Engineer: The site on this alphaproteobacterial hydrogenase maturation protease mixes greasy side chains with charged ones and exposed loop backbone. How does a 72-residue helical minibinder cover the first without stranding the polar groups?

Target: MRIRVIGVGNLDRGDDGAGRAVARRLRATELKGIEVAEQEGEATSLLNQFEGADLVYLVDACLSGAPAGAIHRFDAAAAPLPGKIANFSSHGFGLAAAVELARTLGALPPRCIVYAIEGENFAVGVHLSGAVQTAVETVTAELISLISRQ

Starting binder: MSLFSRFSKREKKIFREVLRIIEPIMRELRERASEDDLSPAEQAFLERRVDRADEEVKEILDYVFRFLARRR

A model of the two together, with the target as the first chain:
């Protein structure tokens, strides 16, 4: 079973770094049996990362109107992503477009779980907000637990 | 343009479906970026997406061409 965790975002733009912060925390645990990747969120880069994976966890920031630090979880392989999640990521078409393109091409992994962390500050050069730092810790711990049971 | 004519009917259908995904996203992105009441957070979040949108369309179409060519 090939498990891949993809942290999406831009570390230089405040809370847009949330997904990559999760990926970096997972990489630091040296958890076995997974591949960890960091991407800025371009659809073609994500499509390449889907190839050969049996289970993908995608982690990204979002700005949907929920309180900062809110965590949204979706199983993209089980159902289409909700309509407003197309607004994930600061880069181009983002994660939702990559998922829908992969579905159209028959290239979506059998299991594809999306974690979206609500941000509040996306300014250049700022650190993750406190609420988002807490969410990053929560998602990281949850992923360790889920992957350890695979 | 004859490059498109080299693909099968099935492959042309896939290409048209990809464009059907792209077109609404481009429209929504430009509409949101044109809203008068954007917060500073929304402006920063959308600025990056808009700046790269046209180039990313080209990259997606190129990816699809390569994807279909590999599967012949």
């Amino acid at each position: 079973m090939r498990i891949r965790v993809i942290g999406v975002g831009n570390l230089d733009r405040g809370d847009d770094g949330a997904g990559r912060a999760v990926a970096r925390r997972l990489r630091a645990t040296e958890l076995k049996g997974i591949e960890v990747a960091e991407q800025e969120g371009e659809a073609t880069s994500l499509l390449n990362q889907f190839e050969g994976a049996d289970l993908v966890y995608l982690v990204d920031a979002c700005l949907s109107g929920a309180p900062a630090g809110a965590i949204h979880r979706f199983d993209a392989a089980a159902a289409p992503l909700p309509g407003k999640i197309a607004n994930f990521s600061s880069h181009g078409f983002g994660l939702a477009a990559a998922v829908e393109l992969a579905r159209t091409l028959g290239a979506l992994p059998p299991r594809c779980i999306v974690y979206a962390i609500e941000g509040e500050n996306f300014a250049v050069g700022v650190h993750l907000s406190g609420a988002v730092q807490t969410a990053v810790e929560t998602v990281t711990a949850e992923l360790i637990s889920l992957i350890s049971r695979q | 343009m004859s490059l498109f004519s080299r693909f099968s009917k099935r492959e042309k259908k896939i290409f048209r479906e990809v464009l059907r995904i792209i077109e609404p996203i481009m429209r929504e992105l430009r509409e949101r970026a044109s809203e008068d009441d954007l917060s500073p957070a929304e402006q920063a979040f959308l600025e990056r997406r808009v700046d790269r949108a046209d180039e990313e369309v080209k990259e997606i179409l190129d990816y699809v061409f390569r994807f279909l060519a590999r599967r012949r």

Analyst: Initially, the binder's second and third helices surround target Phe93, Leu101 and Leu105, with salt bridges nearby. Every structure and every gain or loss described here is computed, not measured. Edits are always in the binder, and each mutant is compared with the template, the best design so far.

Engineer: What do Ala41 to Ser and Phe45 to Ile do?

Analyst: They are expected to enhance affinity, so this mutant becomes the template. Phe45 lay against target Ser90 and Phe122, but the binder shifts and neither new residue makes a lasting contact. The contacts don't explain the gain.

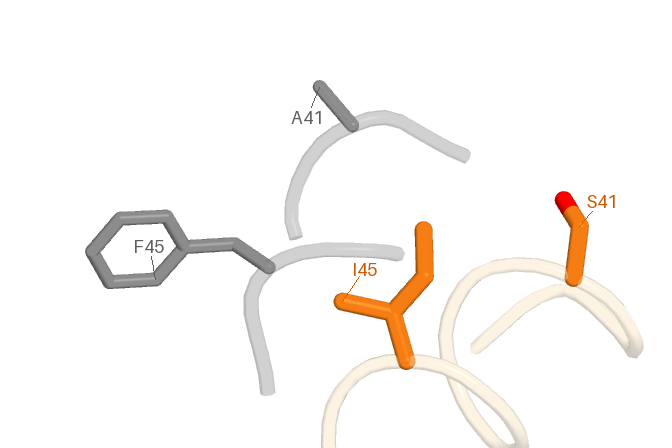
Phe45 to Ile and Ala41 to Ser, with the old binder overlaid on the new pose and no target residue near enough to draw; close-ups show old side chains gray, new ones orange and target residues blue. Here and below, any dashes link polar atoms that lie close in one sampled model; the text goes by what most predictions agree on, which may be fewer bonds.

Engineer: And Ala53 to Asn, Glu56 to Trp and Glu59 to Asn?

Analyst: A large reduction in affinity is expected. Glu56 hydrogen-bonds to the backbone of target Ala43 and Phe93, whereas Trp only leans on Phe93. Asn59 bonds to target Glu42, but binder Arg52 loses its salt bridge there.

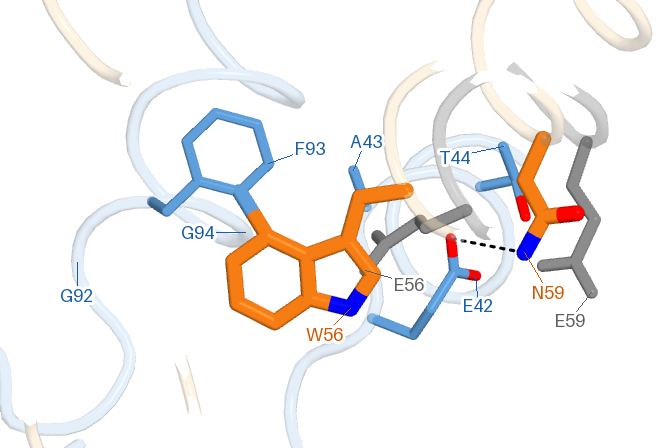
Glu56 to Trp and Glu59 to Asn near target Glu42, Ala43 and Phe93.

Engineer: What about Arg52 to His, Glu56 to Tyr and Phe67 to Tyr?

Analyst: These are expected to reduce affinity sharply. His52 drops the bridge to target Glu42, and Tyr56 loses the backbone bonds. Tyr67 finds the backbone of target Leu105 in a shifted pose, apparently too little compensation.

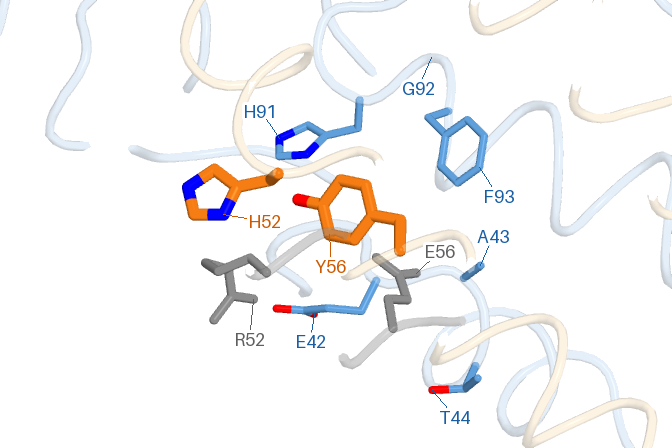
Glu56 to Tyr and Arg52 to His near target Glu42, Ala43 and Phe93.

Engineer: How do Glu17 to Ala, Ile22 to Val and Ile60 to Tyr fare?

Analyst: Expected affinity falls steeply, and the binder cannot be placed reliably. Ile60 fits among target Ala43, Phe93 and Leu101, where Tyr may be too bulky, though the edits can't be separated.

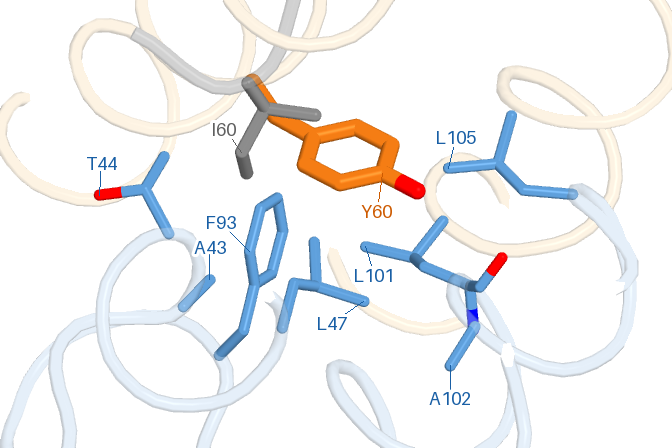
Ile60 to Tyr among target Ala43, Phe93 and Leu101.

Engineer: Take Ala53 to Met, Glu56 to Asn and Tyr63 to Val.

Analyst: That mutant is expected to reduce affinity greatly. The shorter Asn56 makes neither backbone bond. Val63 still touches target Thr44 and Leu47, but gives up Tyr's contact with Leu105 and hydrogen bond to Glu51.

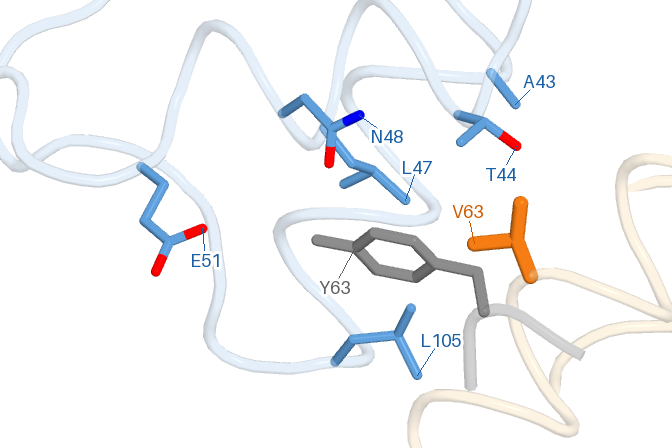
Tyr63 to Val near target Thr44, Leu47, Glu51 and Leu105.

Engineer: And Glu56 to Gln, Ile60 to Leu and Tyr63 to Arg?

Analyst: Affinity is expected to drop heavily, with no trustworthy pose to inspect. Arg63 would bring charge where a ring covered target leucines, which is one possible cause.

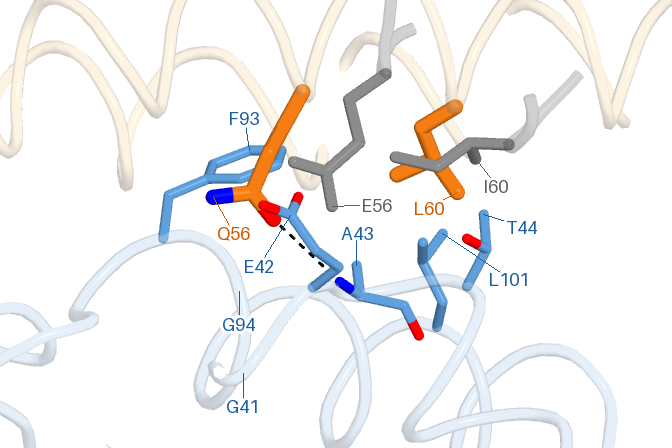
Glu56 to Gln and Ile60 to Leu near target Ala43, Phe93 and Leu101.

Engineer: What follows from Ile21 to Val, Arg52 to Glu and Glu59 to Trp?

Analyst: They are expected to reduce affinity. The smaller Val21 no longer reaches target Leu101. Reversing the charge at 52 removes the bridge to target Glu42, which Trp59 now rests against as the binder shifts.

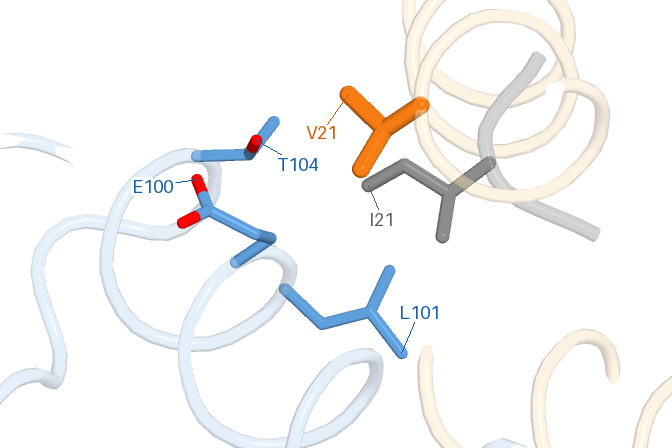
Ile21 to Val beside target Glu100, Leu101 and Thr104.

Engineer: Consider Glu56 to Leu, Val57 to Ala and Glu59 to Arg.

Analyst: The expected loss of affinity is large. Leu56 and Ala57 both still touch target Phe93, and Arg59 adds a salt bridge to target Glu42. Leu cannot hydrogen-bond through its side chain, however, which suggests that filling this space is insufficient.

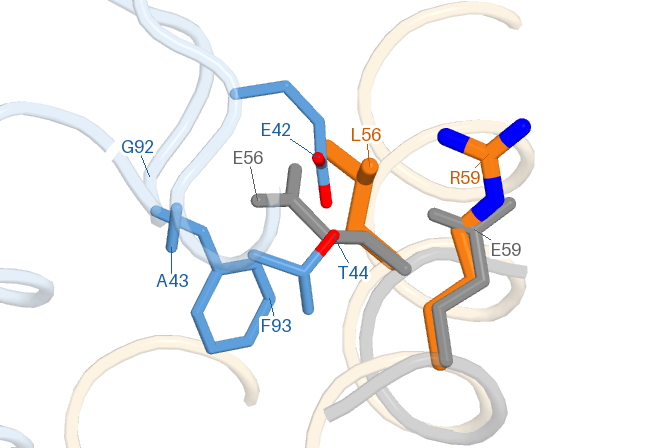
Glu56 to Leu and Glu59 to Arg near target Glu42, Ala43 and Phe93.

Engineer: What of Ile14 to Val, Ile22 to Arg and Glu56 to Ala?

Analyst: Together they are expected to reduce affinity severely, leaving the pose uncertain. Ala56 has no hydrogen-bonding group, and Arg22 puts charge where Ile met target Phe93. Either could matter.

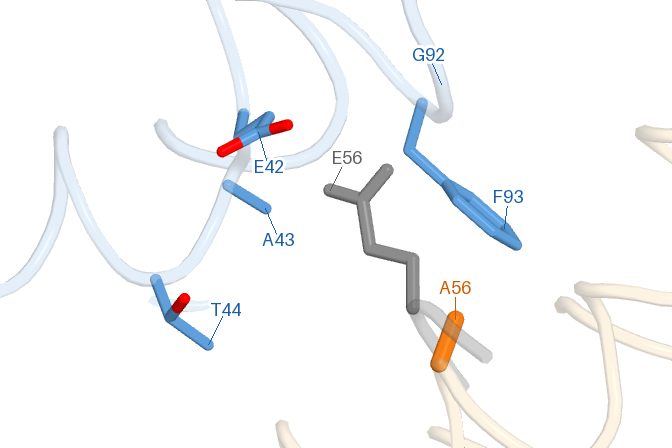
Glu56 to Ala, overlaid on the earlier pose, near target Ala43 and Phe93.

Engineer: And Ala53 to Met, Glu56 to Arg and Tyr63 to Phe?

Analyst: Much lower affinity is expected. Arg56 loses the backbone bonds, and binder Arg52 its bridge. Phe63 stays on target Thr44 and Leu47 but leaves Leu105, and lacks the hydroxyl for Glu51.

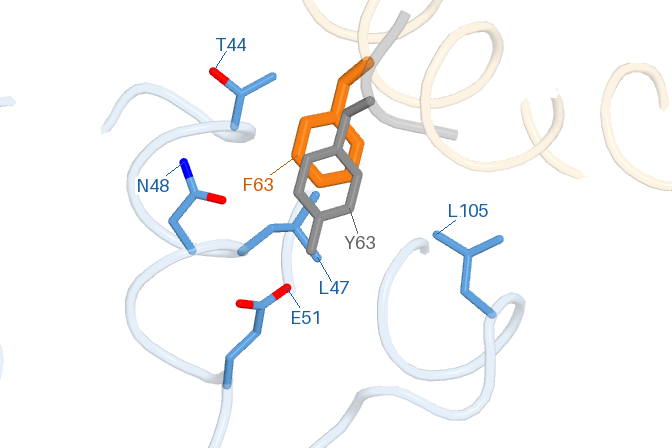
Tyr63 to Phe near target Thr44, Leu47 and Glu51.

Engineer: How about Met26 to Trp, Glu59 to Thr and Tyr63 to Ile?

Analyst: This set is expected to reduce affinity by a wide margin, and no dependable complex emerges. Ile63 lacks Tyr's reach and hydroxyl, but without a pose that explanation is tentative.

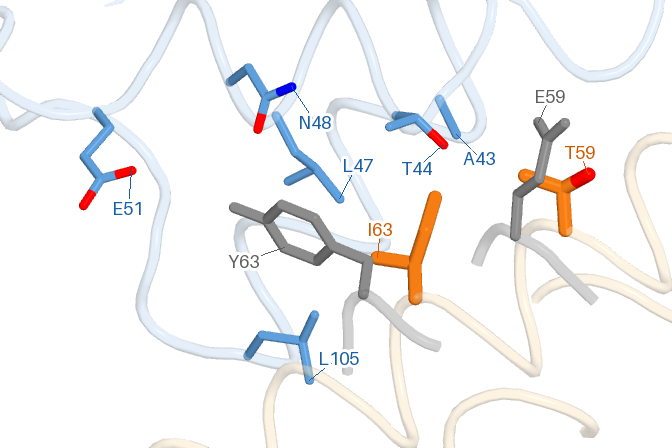
Tyr63 to Ile and Glu59 to Thr near target Thr44, Leu47 and Glu51.

Engineer: What happens with Val18 to Gln, Met26 to Trp and Glu59 to Ser?

Analyst: A reduction in affinity is expected. Gln18 keeps target Leu101 and bonds to Thr104, while Trp26 takes Met's place on Phe93. Losses elsewhere may outweigh this: binder Ile21 and Tyr63 slip off target Leu101 and Leu105, respectively, and Arg52's bridge breaks.

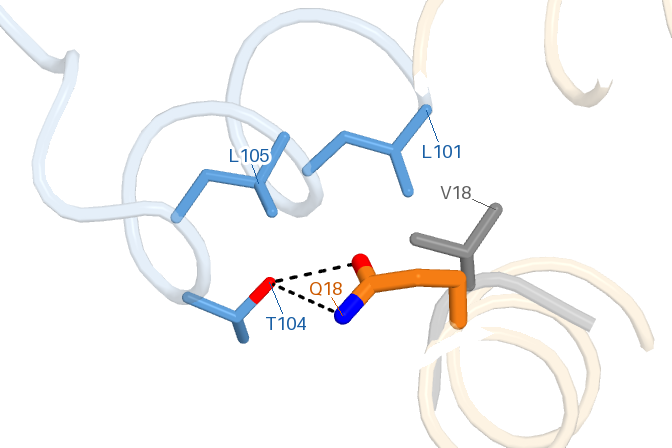
Val18 to Gln beside target Leu101 and Thr104.

Engineer: And Pro24 to Ala, Ala44 to Glu and Lys58 to Pro?

Analyst: These are expected to enhance affinity, and the mutant becomes the template. Ala44 had no lasting partner, whereas Glu44 forms a salt bridge with target Arg13. Positions 24 and 58 stay off the target but could reshape their helices, and binder Ile25 gains target Ile85 and Ala97, so the credit is unresolved.

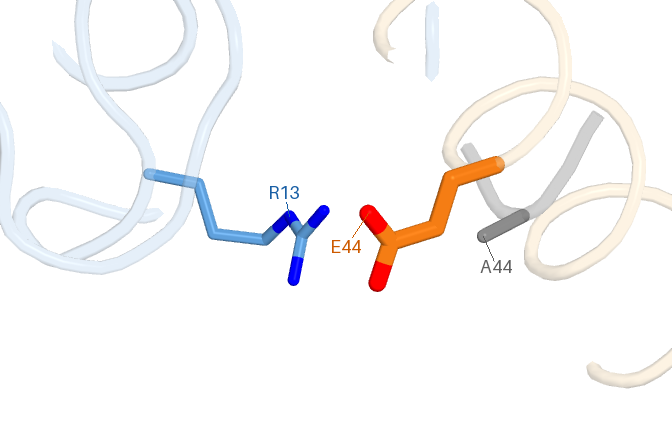
Ala44 to Glu beside target Arg13, with the old binder overlaid on the new pose.

Engineer: What do Arg49 to Leu, Val57 to Leu and Tyr63 to His do?

Analyst: Expected affinity plunges, and the binder's placement becomes unreliable. In the template, Arg49 hydrogen-bonds along the target backbone between Ile85 and Phe93. Leu cannot do that, though the other edits may contribute.

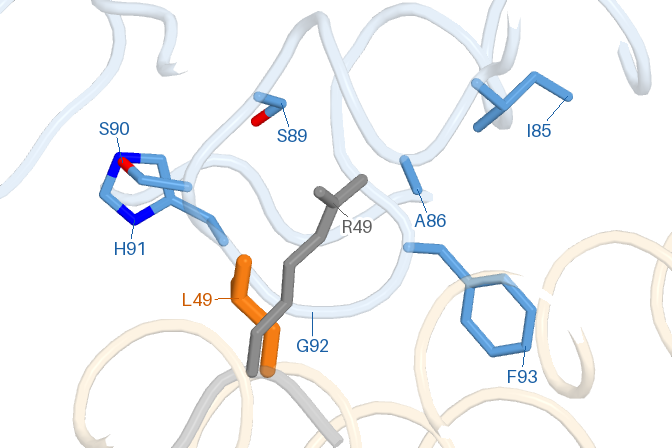
Arg49 to Leu, overlaid on the earlier pose, near target Ala86, Ser89 and Gly92.

Engineer: Take Ile22 to Leu, Glu28 to Ala and Glu42 to Gln.

Analyst: Enhanced affinity is expected, making this the template. Binder Gln42 keeps target Leu63, adds Phe122 and bonds to the backbone of Glu120, plausibly because an amide can donate a hydrogen bond where a carboxylate cannot. Leu22 retains target Phe93, while Ala28 gives up a bond to the backbone of target Ile85. No edit is isolated.

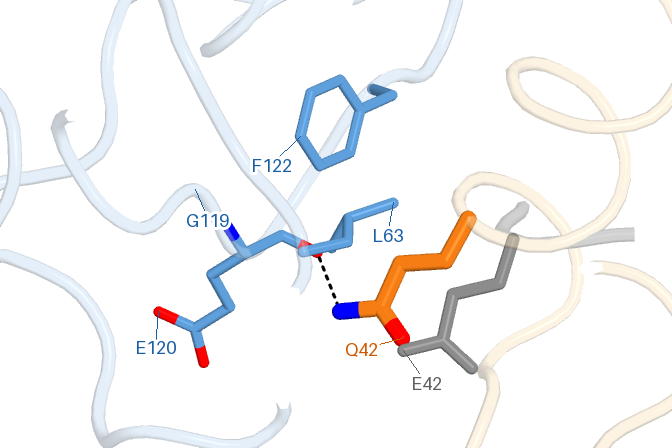
Binder Glu42 to Gln beside target Leu63, Glu120 and Phe122.

Engineer: And Ser41 to Arg, Ala53 to Pro and Glu56 to Lys?

Analyst: They are expected to reduce affinity drastically. Lys56 turns a like-charge encounter with target Glu42 into a salt bridge, yet forfeits the backbone bonds. Arg41 trades Ser's bond to the backbone of target Phe122 for one to Asn121, Pro53 may distort the helix, and binder Glu44 loses its bridge.

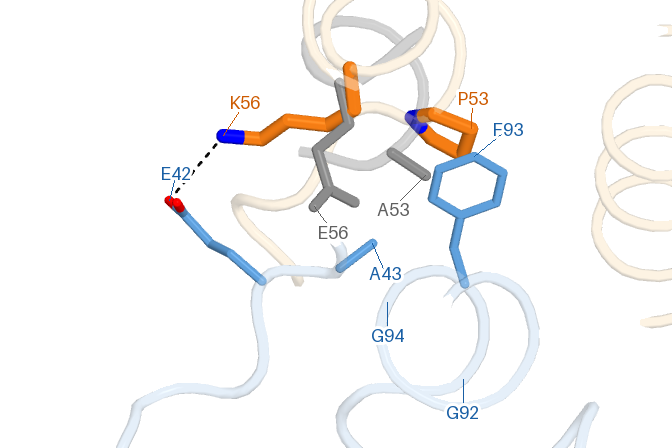
Glu56 to Lys and Ala53 to Pro near target Glu42, Gly92 and Phe93.

Engineer: What about Glu55 to Arg, Glu56 to Gln and Glu59 to Ser?

Analyst: Lower affinity is expected, although the edits at 56 and 59 remove negative charges near target Glu42. Gln56 keeps the backbone bond to target Ala43 but not to Phe93. Arg55 finds no partner, and binder Arg49 swaps target Ser89 and Ser90 for salt bridges to Asp16 and Asp60.

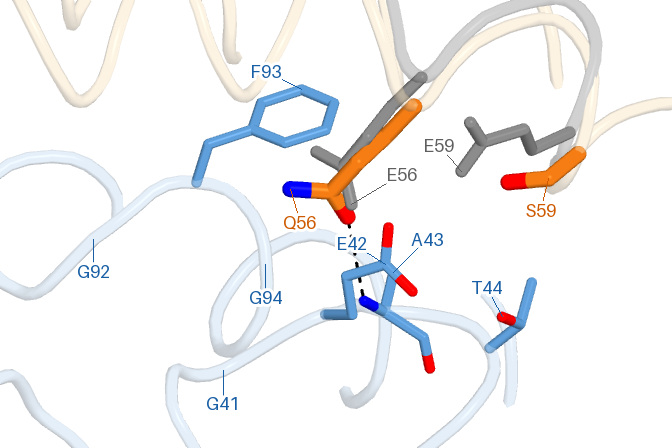
Glu56 to Gln and Glu59 to Ser near target Glu42, Ala43 and Phe93.

Engineer: Which design is best overall?

Analyst: The template carrying Leu22, Ala24, Ala28, Ser41, Gln42, Glu44, Ile45 and Pro58. It is expected to enhance affinity greatly over the start, and its interface is predicted with confidence.

Final binder: MSLFSRFSKREKKIFREVLRILEAIMRALRERASEDDLSPSQQEILERRVDRADEEVPEILDYVFRFLARRR

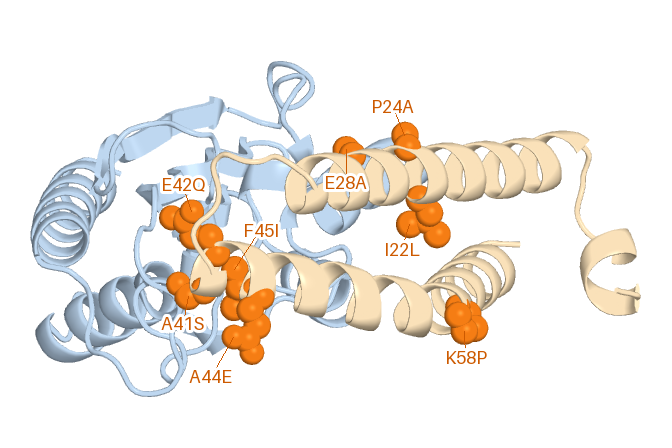
The final complex, with the target pale blue, the binder pale orange and side chains differing from the start as orange spheres.

Engineer: So what does this target want from a binder?

Analyst: The predictions favor nonpolar side chains at binder 22, 25, 26, 57 and 60 around target Phe93, and at 18, 64 and 67 against target Leu101 and Leu105, with Tyr63 over Thr44 and Leu47.

They also favor polar groups matched to the target's backbone: Glu56 at Ala43 and Phe93, Arg49 along the loop around Ser89, and Ser41 and Gln42 at Phe122 and Glu120. Binder Glu44, Arg52 and Arg70 pair with target Arg13, Glu42 and Glu51, respectively.

Avoid replacing Glu56 or Tyr63, crowding position 60, or trading backbone hydrogen bonds for a salt bridge. Every mutant that does so has lower predicted affinity, though each also carries other edits.